# A helical minibinder against a CHAT domain-containing protein

The surface covered by this binder is a lysine-rich loop and its flanking helices, on a CHAT domain-containing protein from Bacteroidales. Mostly basic side chains surround a small hydrophobic patch, with a tyrosine from a nearby strand at one edge.

Target: MKDGIICIETEWEHTVKGNRIALHTESLLSFLEKSWNCNVIYRRVATKAELQYYLDRFRNVEYGDYSIFYLSFHGDTHSISLEGEKRDDKIVTLKDLSIMAKGLFTNKFVHFSSCRTLLGSSREIENFKSDTGASYVSGYTKSVDGILSAINDIAYFDQIFRYKKKKALVTTSMEKYYLGLDEKLGFKI

Starting binder: GTDDIEDEMLEIGLSVIKSNGDNKEIKRIFDKMFAAYDQKNIDYDKIYELAIELVKALIRLVPSKREKLKEYLKEIKKEYKKFKKNQ

The predicted pose of the binder on its target:
Amino acid sequence: MKDGIICIETEWEHTVKGNRIALHTESLLSFLEKSWNCNVIYRRVATKAELQYYLDRFRNVEYGDYSIFYLSFHGDTHSISLEGEKRDDKIVTLKDLSIMAKGLFTNKFVHFSSCRTLLGSSREIENFKSDTGASYVSGYTKSVDGILSAINDIAYFDQIFRYKKKKALVTTSMEKYYLGLDEKLGFKI
Amino acid sequence: GTDDIEDEMLEIGLSVIKSNGDNKEIKRIFDKMFAAYDQKNIDYDKIYELAIELVKALIRLVPSKREKLKEYLKEIKKEYKKFKKNQ
């Protein structure tokens, strides 16, 4: 039975020049797809309504074999941001997201590829896991370089596939083999 | 499923390693688990044998979860028997 990654990434472009910038996320996903023969879904979102639309769509049982939610956004402490929103809707806190994705992440690995999103109290992260059902919530506690975080994202997903999603083995192997990179990025599971 | 059971018993084992100063018996089983999974073609007979070894060790080492772990051992043995029949 094939496993899969659902990637939701923010629209990063907000200028004509910025819209011409190629993103590495699709290349990273293609590499994982070919390396592990896994299924990949990739969607871009700009607004809170678009994010909600896709979260609701991925509740359908046909997406049940996708074990990983890969969330690529601008981030800060216990939050992500949406480039197509203004004022109060621009920042989506972990609490906001837990309401939008209530129960969606049951038995899933949820990975935030965003700066600083896991910085702060573990209580907020545990509440998010409880409300959404997520088995593991991972991400970064520091501002991260885009290339180094992509390397760590590949390493993490590789360990998930290699150790057949056995969470204790994945966390141990990341700590054993990638400690230096993880400390530099503030990687947290 | 038994995948959920295996995942929970591995989490308990990791907790033992962290709380009991790297319990040598559990750590040795984990090292063998890593080696067994780090194969191109996984030998699931070996995985089942290691899972049984792990849960038996945890029954002795974690009295507060003993009844739950005994249930897990029963389910793992049942699934291993099923796996052997489907070979």
């Amino acid at each position: 039975m094939k496993d899969g990654i659902i990637c939701i990434e923010t629209e990063w472009e907000h200028t004509v020049k910025g819209n011409r910038i190629a993103l590495h996320t699709e290349s990273l996903l293609s590499f994982l797809e070919k390396s592990w023969n896994c299924n990949v879904i990739y969607r871009r979102v700009a607004t809170k309504a678009e994010l909600q639309y896709y979260l609701d769509r991925f509740r359908n049982v046909e997406y049940g074999d996708y074990s990983i939610f890969y969330l690529s956004f601008h981030g800060d402490t216990h939050s992500i941001s949406l480039e197509g929103e203004k004022r109060d809707d621009k920042i989506v806190t972990l609490k906001d997201l837990s309401i939008m994705a209530k129960g969606l992440f049951t038995n899933k690995f949820v990975h935030f590829s965003s700066c600083r999103t896991l910085l702060g109290s573990s209580r907020e992260i545990e509440n998010f896991k409880s409300d959404t059902g997520a088995s593991y919530v991972s991400g970064y506690t520091k501002s991260v370089d885009g290339i180094l975080s992509a390397i760590n994202d590949i390493a993490y997903f590789d360990q998930i596939f290699r150790y057949k999603k056995k969470k204790a083995l994945v966390t141990t192997s990341m700590e054993k083999y990638y400690l230096g990179l993880d400390e530099k990025l503030g990687f947290k599971i | 499923g038994t995948d959920d059971i295996e995942d929970e018993m591995l989490e308990i084992g990791l907790s033992v390693i962290k709380s009991n100063g790297d319990n040598k018996e559990i750590k040795r089983i984990f090292d063998k688990m890593f080696a067994a999974y780090d194969q191109k073609n996984i030998d699931y007979d070996k995985i089942y044998e290691l899972a049984i070894e792990l849960v038996k060790a945890l029954i002795r080492l974690v009295p507060s979860k003993r009844e739950k772990l005994k249930e897990y051992l029963k389910e793992i043995k049942k699934e291993y028997k099923k796996f052997k029949k489907n070979q």

The binder had 87 residues, so all higher residue numbers belong to the target. Structures and binding effects alike came from evaluating modelled interfaces, and none was measured. Each variant was built on, and compared with, the best design so far, called the template.

## 1. Positions 7, 30 and 38

The first variant swapped D to Q at position 7, F to Y at position 30 and D to E at position 38. D7 had formed a salt bridge and a backbone hydrogen bond with K167, F30 had touched L169, and D38 had paired with R162.

Predicted binding was reduced. Q7 bonded to the K165 and K167 backbone, Y30 stayed on L169, and E38 turned to Y163. Losing both salt bridges was a plausible cause.

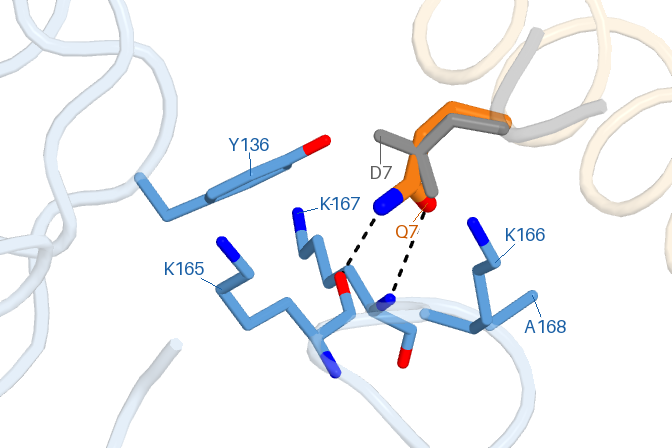
D to Q at position 7 near K165, K166 and K167, with the old side chain gray, the new one orange and target residues blue. Here and below, any dashes link polar atoms that lie close in one sampled model; the discussion ignores those that don't recur across predictions.

## 2. Positions 6, 10 and 37

The swaps were E to R at position 6, L to D at position 10 and Y to R at position 37. E6 had paired with K166, L10 had rested against it, and Y37 had covered Y163, K164 and L169.

Predicted affinity decreased sharply, and no reliable binding arrangement emerged. The arginines may have been repelled by the lysine loop, while aspartate removed hydrophobic packing.

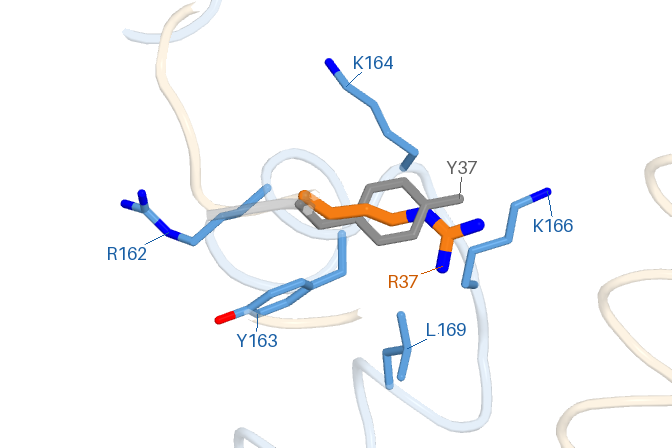
Y to R at position 37, laid onto the template's pose, near Y163, K164 and L169.

## 3. Positions 7, 34 and 44

This variant changed D to E at position 7, F to Y at position 34 and Y to L at position 44. D7 had engaged K167, F34 had packed against Y163, L169, T172 and S173, and Y44 had only grazed K164.

The combination was computed to be highly unfavorable. E7 lacked the K167 salt bridge, Y34 hydrogen-bonded to T172 but left S173, and L44 made no lasting contact. The binder's E11 also lost A168, suggesting a disturbed fit.

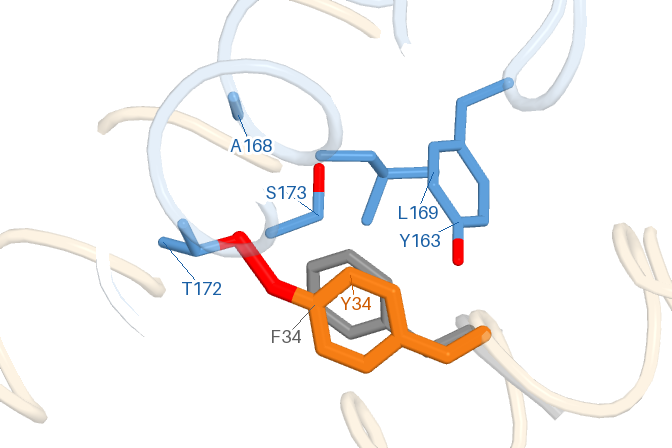
F to Y at position 34, with Y163, L169, T172 and S173.

## 4. Positions 6, 11 and 37

Here the swaps were E to Y at position 6, E to M at position 11 and Y to E at position 37. E6 had paired with K166, E11 had bonded to Y136 and the A168 backbone, and Y37 had covered Y163, K164 and L169.

Predicted binding was greatly reduced, with no dependable placement of the binder. Losing a charge pair and a broad aromatic contact could explain this.

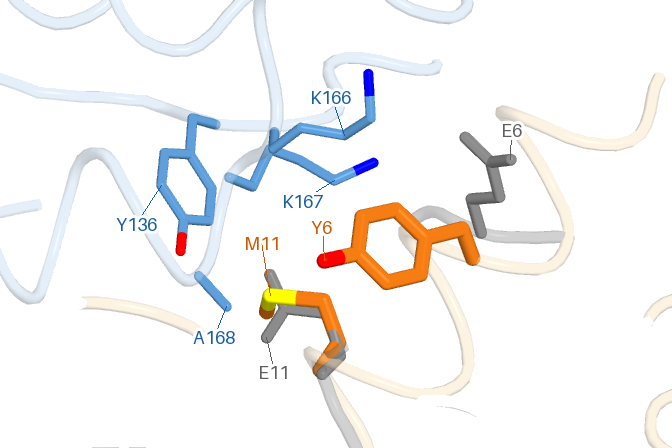
E to M at position 11 and E to Y at position 6, near Y136, K166 and A168.

## 5. Positions 7, 10 and 11

Helix 1 received D to E at position 7, L to V at position 10 and E to P at position 11. The old residues had contacted K167, K166, and Y136 and A168, respectively.

These swaps were predicted to impair binding. E7 kept the salt bridge, but V10 shifted to A168, P11 made no stable contact, and the binder's L14 and F30 lost their packing. Proline, lacking a backbone NH, may have distorted the helix.

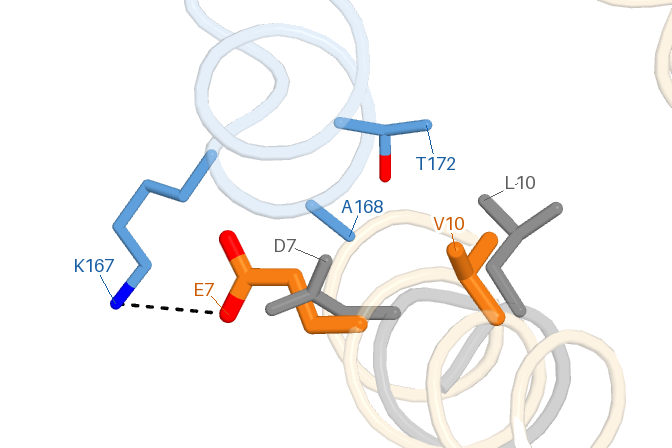
D to E at position 7 and L to V at position 10, with the old binder laid onto the new pose, near K167 and A168.

## 6. Positions 14, 26 and 40

This variant carried L to K at position 14, I to L at position 26 and K to P at position 40. Only L14 had consistently touched the target, at A168.

Predicted affinity increased, and the variant became the template. K14 packed against A168 and T172, hydrogen-bonded to T171 and formed a salt bridge with E175, while L26 and P40 stayed off the interface. Lysine's hydrocarbon stem and charged tip seemed to suit this acidic spot, although its contribution was not isolated.

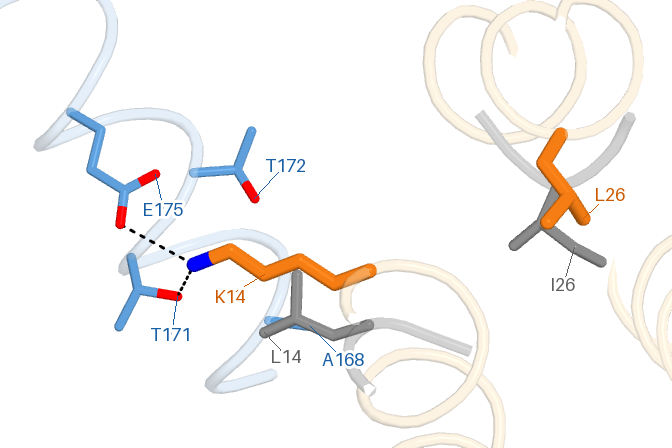
L to K at position 14 and I to L at position 26, with A168, T171, T172 and E175.

## 7. Position 61

The single swap was L to A at position 61, in helix 3, where leucine had made no persistent target contact.

Predicted binding was essentially unchanged, and the template was retained. A61 likewise lay away from the target, which probably explained the tolerance.

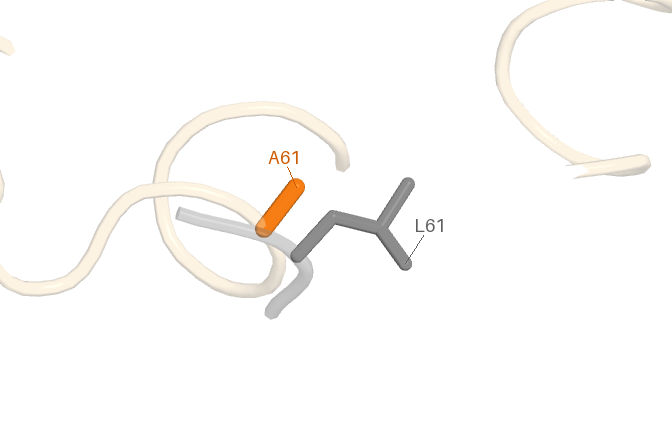
L to A at position 61, with no target residue close enough to draw.

## 8. Positions 6, 14 and 37

The swaps were E to K at position 6, K to R at position 14 and Y to W at position 37. E6 had paired with K166, K14 with E175, and Y37 had packed against Y163, K164 and L169.

A large decrease in affinity was predicted. R14 kept E175, but K6 disengaged and W37 traded K164 for K166. The binder's D3 and D38 also lost their salt bridges. Charge reversal and a bulkier ring may have displaced the binder.

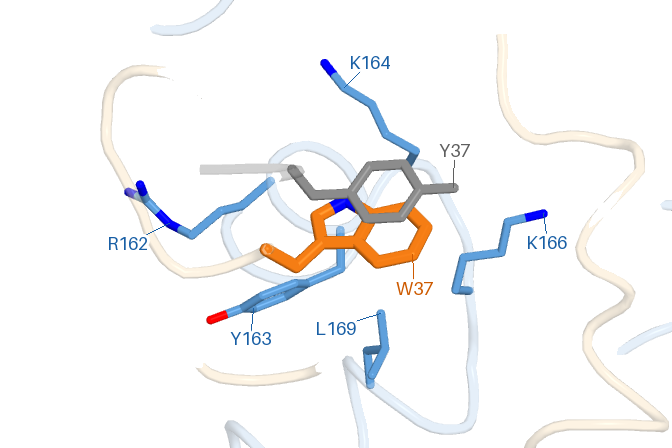
Y to W at position 37, near Y163, K164, K166 and L169.

## 9. Positions 3, 7 and 10

This variant combined D to Y at position 3, D to E at position 7 and L to I at position 10. In the template, D3 had paired with K166, D7 had bonded to Y136 and the K167 backbone, and L10 had touched K166 and L169.

The set was predicted to impair binding severely, and the binder's placement was uncertain. Removing one acid and reshaping two neighbors probably spoiled the fit to the loop.

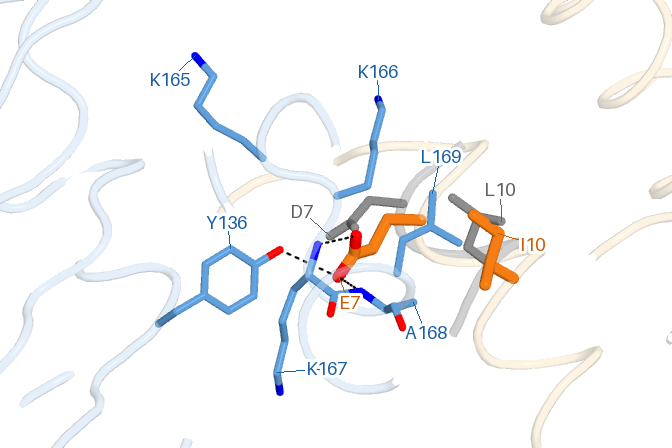
D to E at position 7 and L to I at position 10, near Y136, K166, K167 and L169.

## 10. Position 7

D to L at position 7 was made alone. The aspartate had hydrogen-bonded to Y136 and the K167 backbone.

Predicted binding was greatly reduced, and modelling yielded no trustworthy pose. Leucine resembles aspartate in shape but has neither charge nor side-chain hydrogen bonding, so this site appeared to depend on polar chemistry.

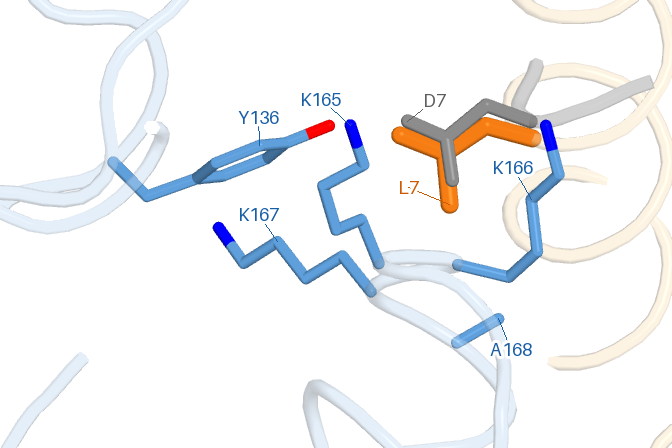
D to L at position 7, laid onto the template's pose, near Y136 and K167.

## 11. Position 11

The swap was E to M at position 11, where glutamate had packed against A168 and bonded to its backbone.

Predicted affinity was about the same, so the template stood. M11 lay against K167 and A168 without the hydrogen bond, and the E6 salt bridge to K166 disappeared. Added packing may have offset these losses. The result suggested that variant 4 had suffered mainly from its other swaps.

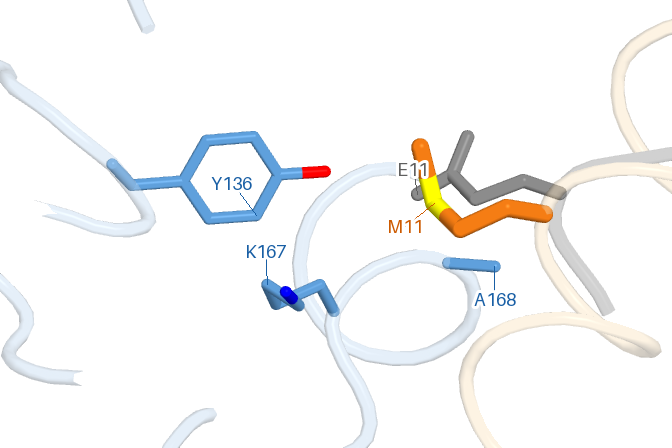
E to M at position 11, with Y136, K167 and A168.

## 12. Position 51

This variant swapped A to T at position 51, a helix 3 site with no regular target contact.

The swap was computed to be favorable and was carried forward. T51 stayed off the interface, but the binder's E11 now packed against K167, and its M33 against L169. An adjustment of the helical bundle was possible, though no direct contact explained the gain.

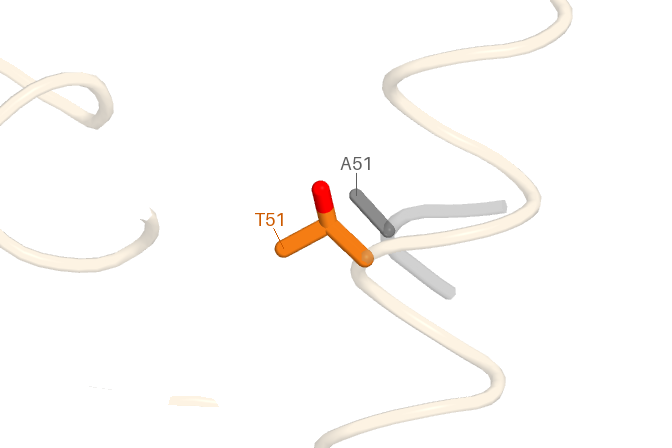
A to T at position 51, with no target residue within drawing range.

## 13. Position 46

Another helix 3 swap, K to E at position 46, replaced a lysine that had not steadily touched the target.

Predicted binding was practically unaffected, and the swap was not kept. E46 found no partner either, so its charge was presumably too remote to matter.

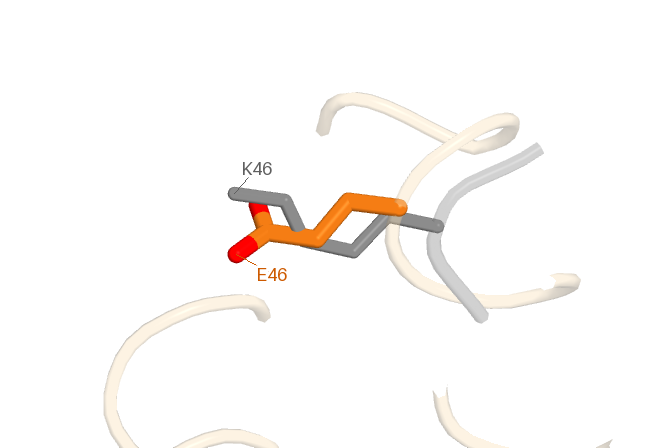
K to E at position 46, with no target residue near enough to show.

## 14. Position 38

The swap was D to W at position 38, in the loop after helix 2, where aspartate had formed a salt bridge with R162.

Predicted affinity fell steeply. W38 packed against R162 and Y163 and hydrogen-bonded to Y163, but these contacts apparently could not replace the charge pair. Variant 1 had lost the same bridge with glutamate, suggesting that length mattered too.

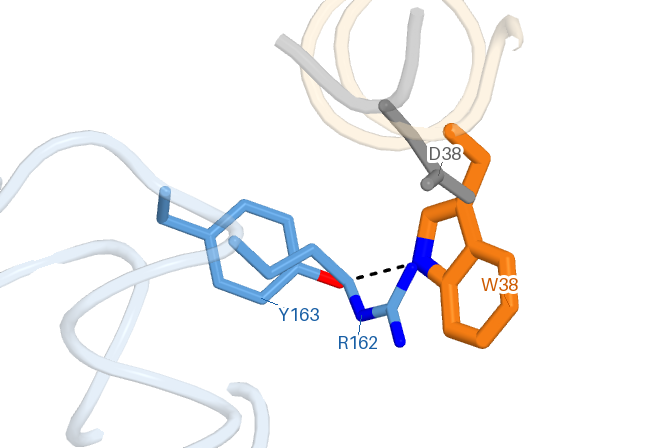
D to W at position 38, with R162 and Y163.

## 15. Positions 3, 7 and 37

The swaps were D to E at position 3, D to S at position 7 and Y to S at position 37. D3 had paired with K166, D7 had bonded to Y136 and K167, and Y37 had touched Y163, K164, K166 and L169.

Together they were computed to be strongly unfavorable, leaving no credible docking geometry. The serines were probably too small to preserve the original contacts.

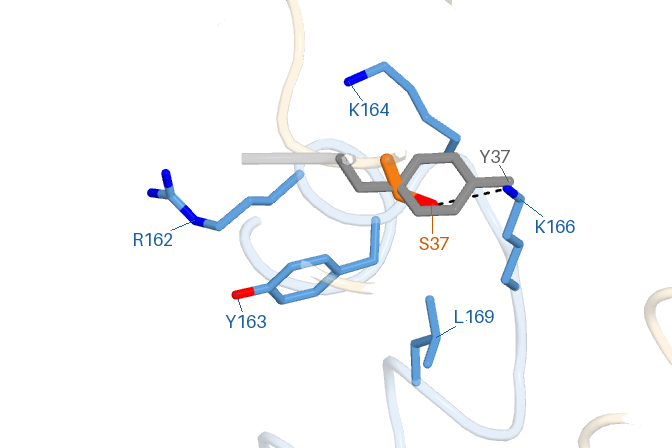
Y to S at position 37, near Y163, K164, K166 and L169.

## 16. Positions 1, 34 and 55

This variant changed G to S at position 1, F to L at position 34 and V to A at position 55. Of these, only F34 had engaged the target, at Y163, L169 and T172.

Predicted binding was improved, and all three swaps were kept. L34 packed against Y163, L169 and S173, while S1 and A55 made no sustained contact. The binder's F30 reached A168 and its D31 paired with K176, although D7 lost its K167 bond. The smaller leucine may have let helix 2 settle closer, but it was not tested alone.

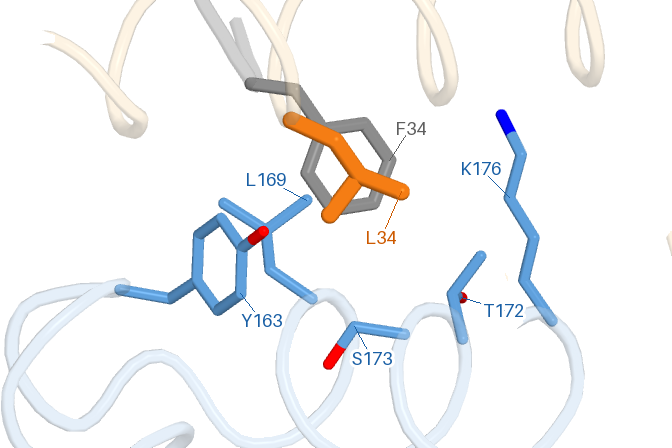
F to L at position 34, with Y163, L169, S173 and K176.

## The resulting design

Variant 16 was the best overall, with a confidently modelled interface and predicted binding far better than at the start. It combined the swaps of variants 6, 12 and 16.

Final binder: STDDIEDEMLEIGKSVIKSNGDNKELKRIFDKMLAAYDQPNIDYDKIYELTIELAKALIRLVPSKREKLKEYLKEIKKEYKKFKKNQ

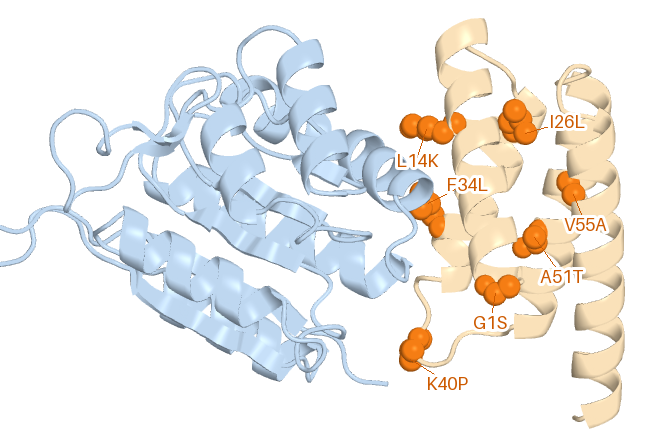
The final complex, with the target pale blue, the binder pale orange and side chains differing from the start as orange spheres.

## What the target wants

The predictions favored acids along the basic rim: binder D3 and E6 beside K166, D31 at K176 and, most clearly, D38 at R162. They also favored aspartate at position 7, bonded to Y136. The acidic E175 was matched by a long basic side chain, K14.

At the center, the preferred design covered L169 with binder L10, F30, M33, L34 and Y37, the last two also reaching Y163. Position 11 tolerated glutamate or methionine against A168.

The predictions argued against hydrophobic replacements for D7 or D38. On weaker evidence from combined swaps, they also disfavored positive charge facing the lysine loop, proline within helix 1, tyrosine at position 34 and every tested replacement of Y37.